# Refining a minibinder against a Phascolarctobacterium conserved domain protein

The binder covers a largely helical surface of a conserved domain protein from Phascolarctobacterium. This surface includes a hydrophobic patch built around a phenylalanine, two arginines beside it, a stretch rich in small polar residues, and the target's N-terminus.

Target sequence: MSLTEQEKLGVMLFHKRNQLGLRQADVAKRIHMQTPTISTYECGVVKNITLATRIKIAQVLDLSLEEILYDSEKDCLKLRRLKE

Starting binder, 94 residues: MSEEEKEAIRKAKEGYEKAKELAEEKGIEGLGELSFKEVALLQAFRLYINLAVFISEKEAAKYALEVVKKAKEIDDPDELYDYIDEVAEKALKQ

Structure prediction before any mutation:
């Protein structure tokens, strides 16, 4: 499956959130956003998530800046291996 | 995939594409124009994409179909989001 850059980011957010046992509503609350907003980031439908927003999400999900800014096919393969 | 699963994914993809068009035209705030039915389709396709990376497209389709079916019985957005998170948790534990 070929994923856009936004979809790759969304997949990583989905995975990390589930590893932490957090609901989308939990993340939304912590960064002062609405649940639908977090859901759309995980959907990959927002073309340009601002750096400020990415930093807030990284803090909640315990992601490094490299992880939140690293958005490639290689990252998707790494995420699949981590699940296994 | 079953024919029912293929149809569910096709419909979910249509909702996803509409959401992309709205986000490109009006930004994230434009997604507020989606009906609940359209939100449900968007979310089913999101689950399909996210799960397909971690389990498989075939298995992800099964869970996406469950969401499409269940959404017909749900009329509260918060209930829908909670249900989808439950499905995702179940799928990732298998």

All structures and binding effects described here are model predictions, not experimental findings. Each step edits the current lead, meaning the best design so far. Target residues are always identified as such, and all others belong to the binder.

## The rim along helix 5

Step 1 is mutant E89Q; predicted target binding is preserved. On helix 5, E89 only grazes target N18, whereas the neutral glutamine rests against it. Y81 also gains contact with target S39. These adjustments bring no clear advantage, so the starting design remains the current lead.

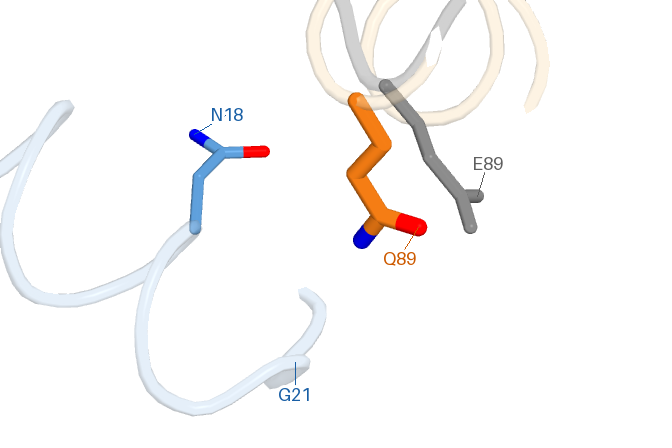
E89Q near target N18 and G21, with the old side chain gray, the new one orange and target residues blue. These views use one predicted model apiece and draw its polar contacts as dashes; some don't hold up in repeat predictions, and the text doesn't count them.

Step 2, a quick pass on A91K, seems to hurt predicted binding. A91, also on helix 5, has no consistent contact with the target, and the lysine variant cannot be placed with confidence. The contacts do not explain this loss, and alanine stays.

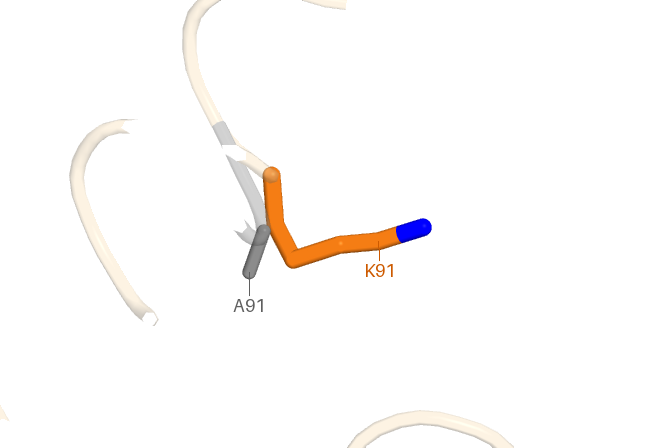
A91K, with no target residue close enough to be drawn.

## Helix 3 and the center of the interface

In step 3, what N50Q does to predicted binding is improve it greatly. N50 on helix 3 lies against target V11 and F14. Glutamine keeps the contact with target F14 and hydrogen-bonds to the backbone of target G10 and E42, probably because its extra methylene lets the amide reach them. Elsewhere, R46 loses its salt bridge to target E42, while E89 gains one to target R23. This variant becomes the current lead.

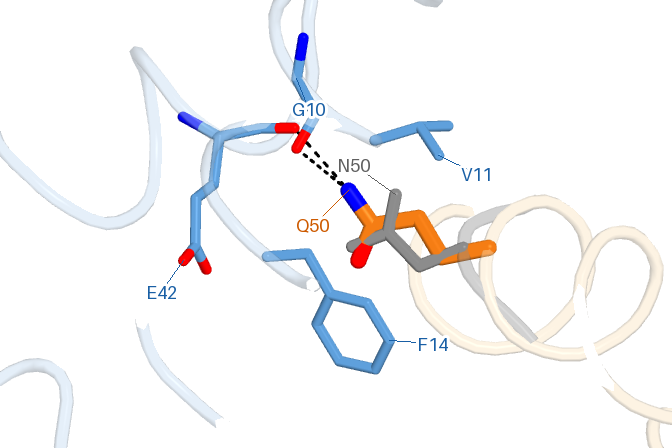
N50Q among target G10, V11, F14 and E42.

Step 4 is mutant A23D/R46Y; predicted binding is sharply diminished. A23 on helix 1 skims target V45, and R46 on helix 3 touches target C43 while lying near the like charge of target R17. Removing that repulsion might look helpful, but the variant has no reliable bound arrangement. Either the bulky ring or the new acid could be responsible, and both are dropped.

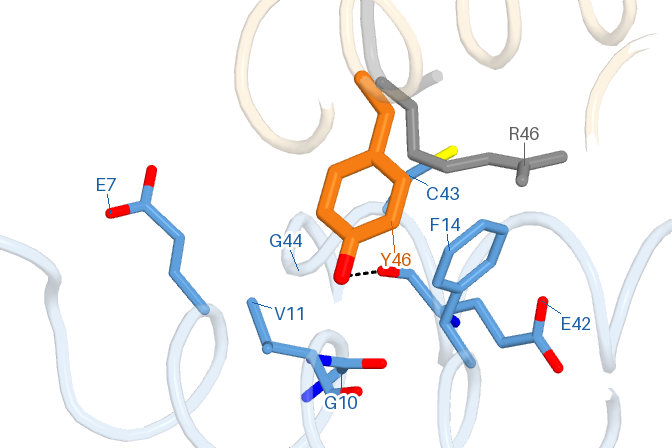
R46Y with nearby target residues, including F14, E42 and C43.

Step 5, a quick pass on Q50V/D82W/L92M, seems to hurt modelled binding. Valine still touches target F14, but its side chain cannot make glutamine's hydrogen bonds. On helix 5, W82 gains packing and a backbone hydrogen bond with target R23, which D82 hardly touches. M92 keeps leucine's contact with target F14 but loses target N18. The missing Q50 bonds plausibly outweigh the gains, though no edit is isolated here. None is kept.

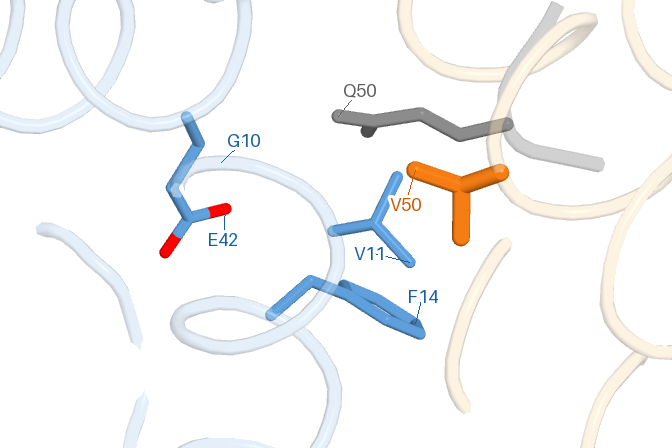
Q50V beside target G10, V11, F14 and E42.

In step 6, what F54V does to predicted binding is essentially nothing. F54 on helix 3 covers target V11, F14 and H15, while valine reaches only the histidine. The ring's broader contact therefore appears dispensable, but the current lead is unchanged.

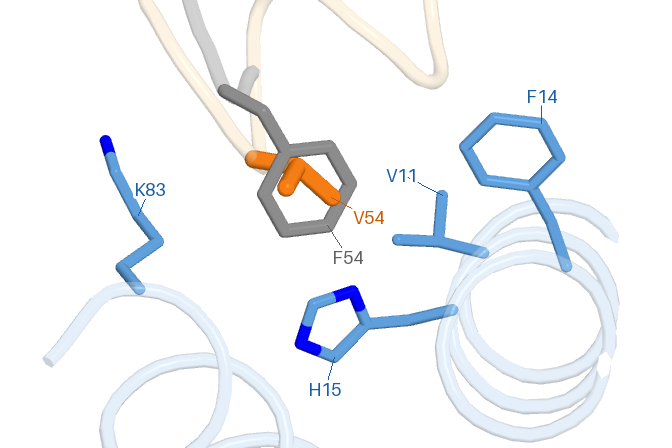
F54V facing target V11, F14, H15 and K83.

Step 7 is mutant I9L/Q43N/Y81F; predicted binding is enhanced. Position 9 on helix 1 makes no lasting target contact with either side chain. The shorter N43 on helix 3 retains the hydrogen bond to target S39. F81 on helix 5 meets target T35, P36 and S39 just as tyrosine does, suggesting that the hydroxyl is unnecessary. These unchanged contacts leave the gain unexplained, and all three edits are carried forward.

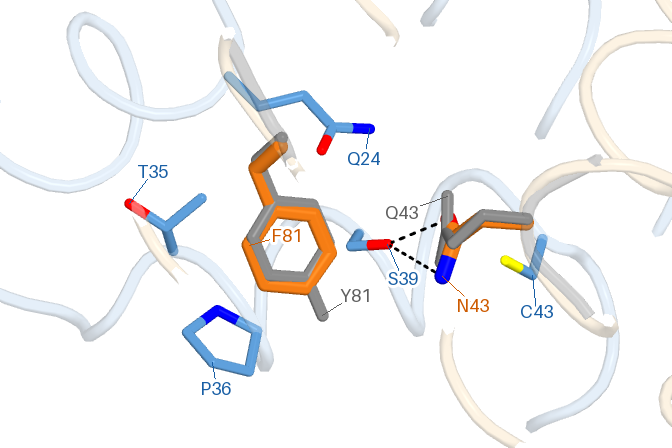
Y81F and Q43N near target T35, P36 and S39.

## Around the target's N-terminus and hydrophobic patch

Step 8, a quick pass on K20Y/I49M/L92N, seems to hurt predicted binding badly. In the current lead, K20 on helix 1 touches target V45, I49 on helix 3 meets target M1 and L3, and L92 covers target F14 and N18. No dependable complex emerges for the variant, which is discarded. Placing a polar asparagine against an aromatic ring is one possible cause.

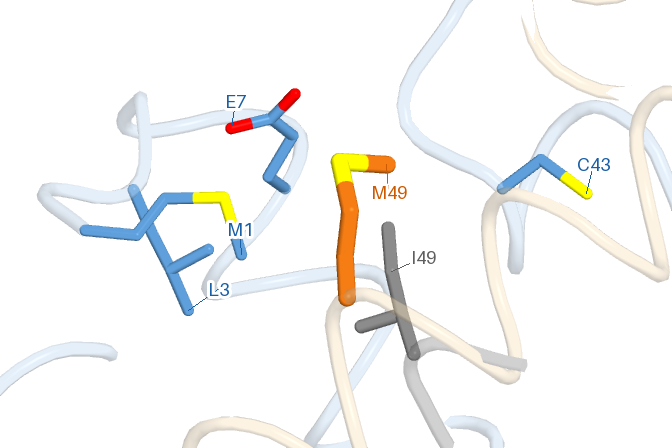
I49M near target M1, L3, E7 and C43.

In step 9, what I49L/E57D/L92I does to computed binding is reduce it greatly. Both hydrophobic swaps move a branch point at a packing site, and E57D shortens a helix 4 residue that only brushes target M1. The new contacts are too uncertain to read, but the result suggests that shape matters even when chemical class is conserved. The edits are dropped.

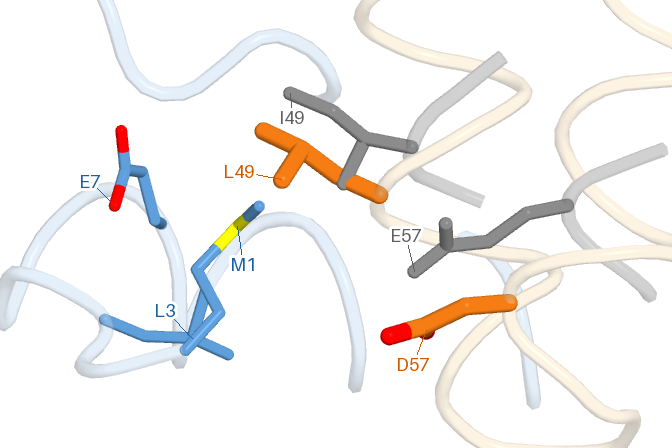
I49L and E57D beside target M1, L3 and E7.

Step 10 is mutant F54P; predicted binding is severely diminished. The ring that covers target V11, F14 and H15 is gone, and the binder has no convincing placement. Since valine is tolerated here, the likelier problem is that proline, lacking a backbone NH, disrupts helix 3. F54 stays.

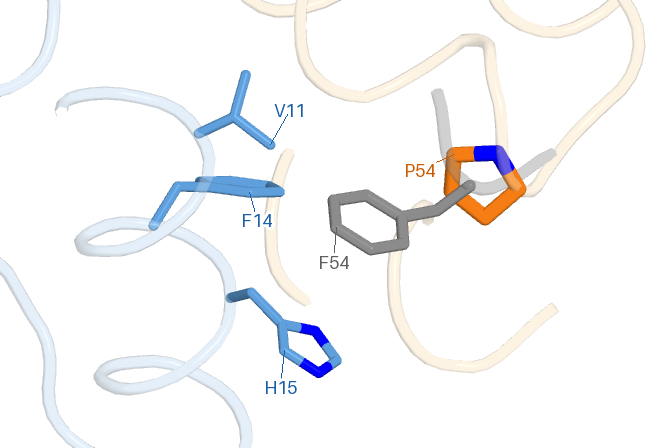
F54P laid onto the earlier design's pose, near target V11, F14 and H15.

Step 11, a quick pass on F54Y/L92K, seems to hurt modelled binding greatly. Both original residues lie against target F14, and the edits bring a hydroxyl and a charge to that nonpolar neighborhood. Burying either without a partner could be costly, though there is no trustworthy complex to confirm it. Neither is kept.

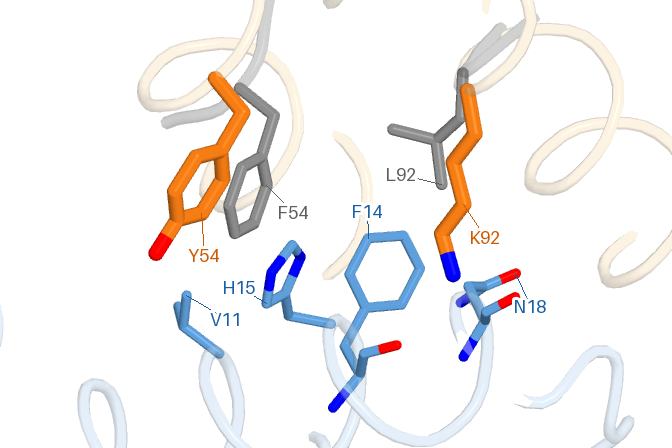
F54Y and L92K laid onto the earlier design's pose, near target V11, F14, H15 and N18.

In step 12, what K20I/R46Y/Q50K does to predicted binding is reduce it steeply. K20 contacts target V45, R46 contacts target E42 and C43, and Q50 bonds to the target backbone. Their replacements cannot be positioned reliably. Lysine may be a poor substitute for an enclosed neutral amide, and R46Y again accompanies a large loss, but neither is tested alone. The current lead stands.

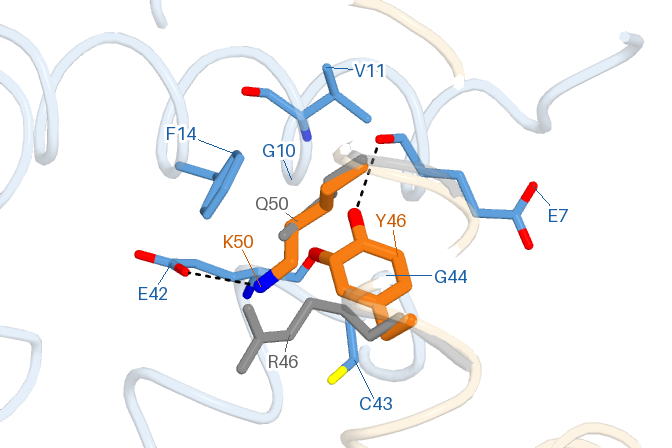
R46Y and Q50K among target G10, V11, F14, E42 and C43.

## The target's arginines and the flanking contacts

Step 13 is mutant D85W; predicted binding is strongly diminished. D85 on helix 5 forms a salt bridge with target R17 and a hydrogen bond to the backbone of target Q24. Tryptophan keeps the packing against target R23 and bonds to the backbone of target L22 instead, but it offers no charge. The bridge from E89 to target R23 also disappears. Lost charge pairing is the likely cost, and D85 stays.

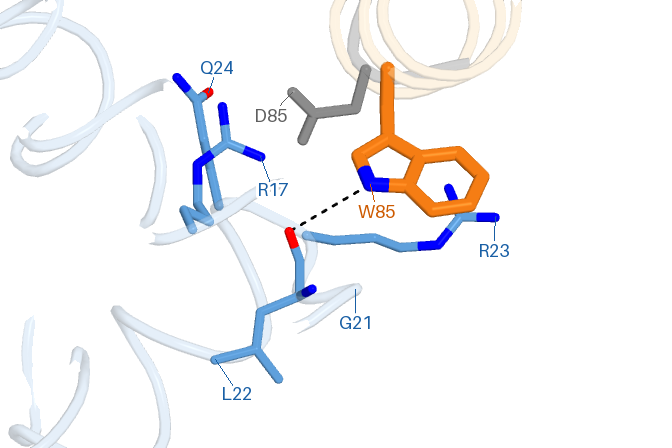
D85W beside target R17, L22, R23 and Q24.

Step 14, a quick pass on L31I/Q50L/A88L, seems to hurt computed binding severely. L31 on helix 2 rests on target T40, and A88 on helix 5 sits against target F14. The variant yields no credible bound structure and is set aside. Leucine cannot replace Q50's hydrogen bonds and may be too large at position 88, so several causes are possible.

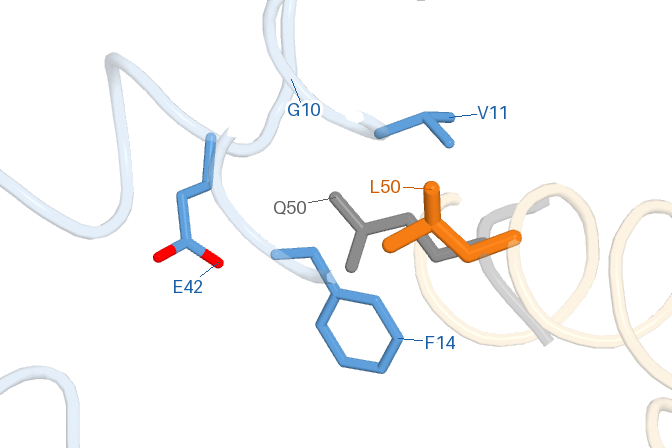
Q50L laid onto the earlier design's pose, near target G10, V11, F14 and E42.

In step 15, what Y48W/I49R/E89D does to predicted binding is reduce it. R49 retains isoleucine's contacts, adding a salt bridge to target E7 and a hydrogen bond to the backbone of target S2. However, its neighbor W48 loses tyrosine's contact with target M1, and the shorter D89 no longer pairs with target R23. Y16, K20 and L51 also lose packing. The losses apparently outweigh the new bonds, and the edits are dropped.

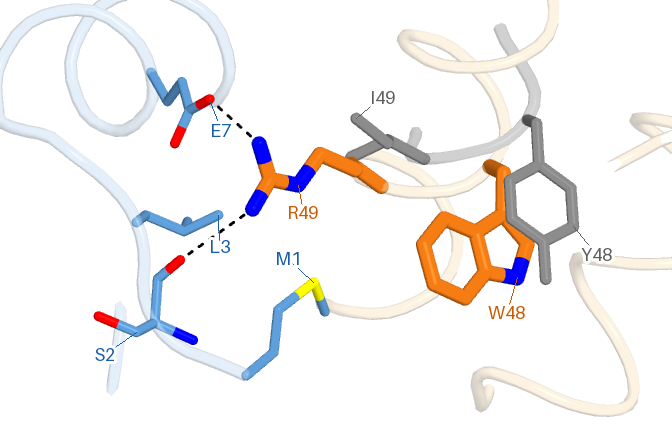
I49R and Y48W near target M1, S2, L3 and E7.

Step 16 is mutant I28E/F54V; predicted binding is enhanced. On helix 2, glutamate preserves isoleucine's packing against target Y41 and V46 and adds a hydrogen bond to that tyrosine. V54 makes only glancing contact with target V11 and H15. Because F54V alone is neutral in step 6, I28E is the likelier source of the gain, although the background differs. Both edits enter the current lead.

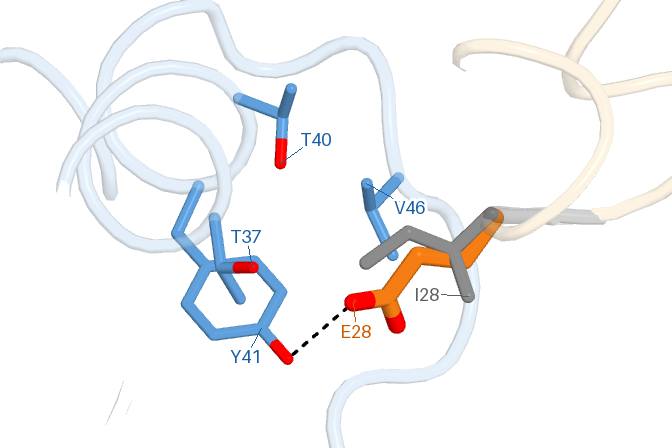
I28E beside target T37, T40, Y41 and V46.

Step 17, another quick pass on E89Q, seems to hurt predicted binding greatly. E89 now forms a salt bridge with target R23, whereas glutamine merely grazes target N18. R46 also loses a regained bridge to target E42, and V53 loses contact with target V11. In step 1, E89 has no bridge to lose, which probably explains why the same edit is harmless there. E89 stays.

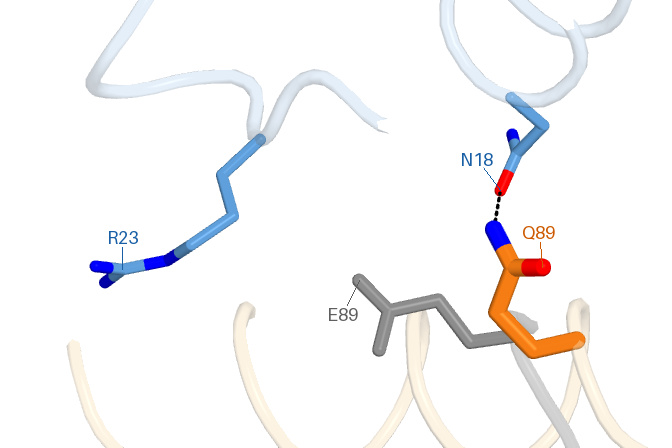
E89Q near target N18 and R23.

In step 18, what V53I does to predicted binding is reduce it sharply. V53 on helix 3 fits against target V11, yet the larger isoleucine holds no stable contact. Y48, I49 and F81 lose contacts with target M1, L3 and S39 respectively, while V39 gains one with target P36. The extra carbon may shift how the whole binder sits, and the edit is rejected.

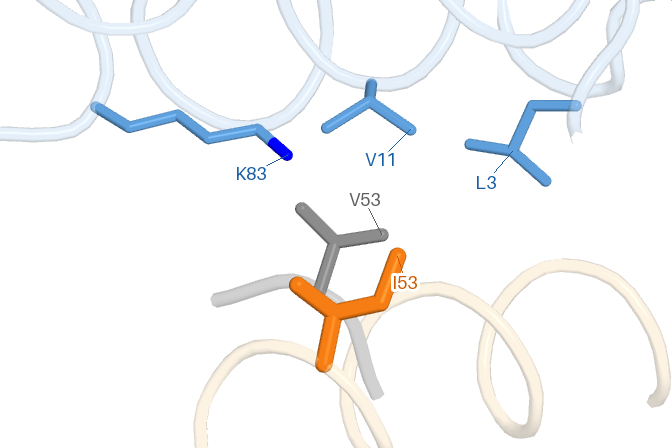
V53I near target L3, V11 and K83.

## The interface as a whole

The best design is the one from step 16, which carries I9L/I28E/Q43N/N50Q/F54V/Y81F. It is predicted to bind far better than the starting design, and its interface is modelled with confidence.

Final sequence: MSEEEKEALRKAKEGYEKAKELAEEKGEEGLGELSFKEVALLNAFRLYIQLAVVISEKEAAKYALEVVKKAKEIDDPDELFDYIDEVAEKALKQ

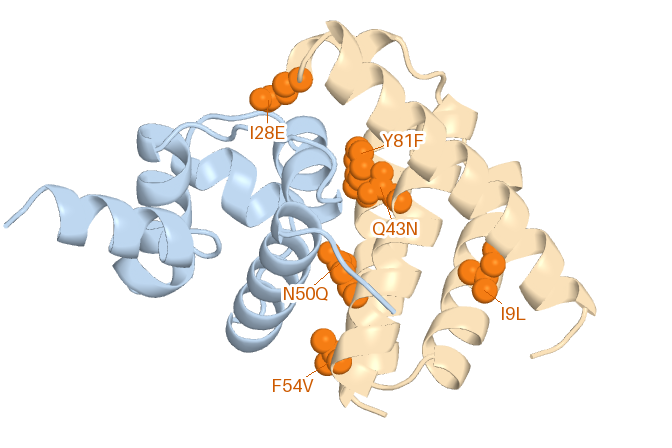
The final complex, with the target pale blue, the binder pale orange and side chains that differ from the start as orange spheres.

The predictions favor glutamine at position 50, where it reaches the backbone of target G10 and E42. They also favor acids on helix 5 facing target R17 and R23, especially D85 and E89, with D82 and E86 adding salt bridges. Around target V11 and F14, the favored surface is nonpolar and closely fitted, comprising L47, L51, V53, A88 and L92, while position 54 accepts phenylalanine or valine. On the flanks, E28, N43 and Y16 hydrogen-bond to target Y41, S39 and E7 respectively, and F81 lays a ring against target P36.

The predictions argue against proline at 54, extra bulk at 53, lysine at 91, and removing the paired charges at 85 or 89. Every replacement of R46, I49, Q50 or L92 also accompanies a predicted loss, but always alongside other edits, so those warnings are less certain.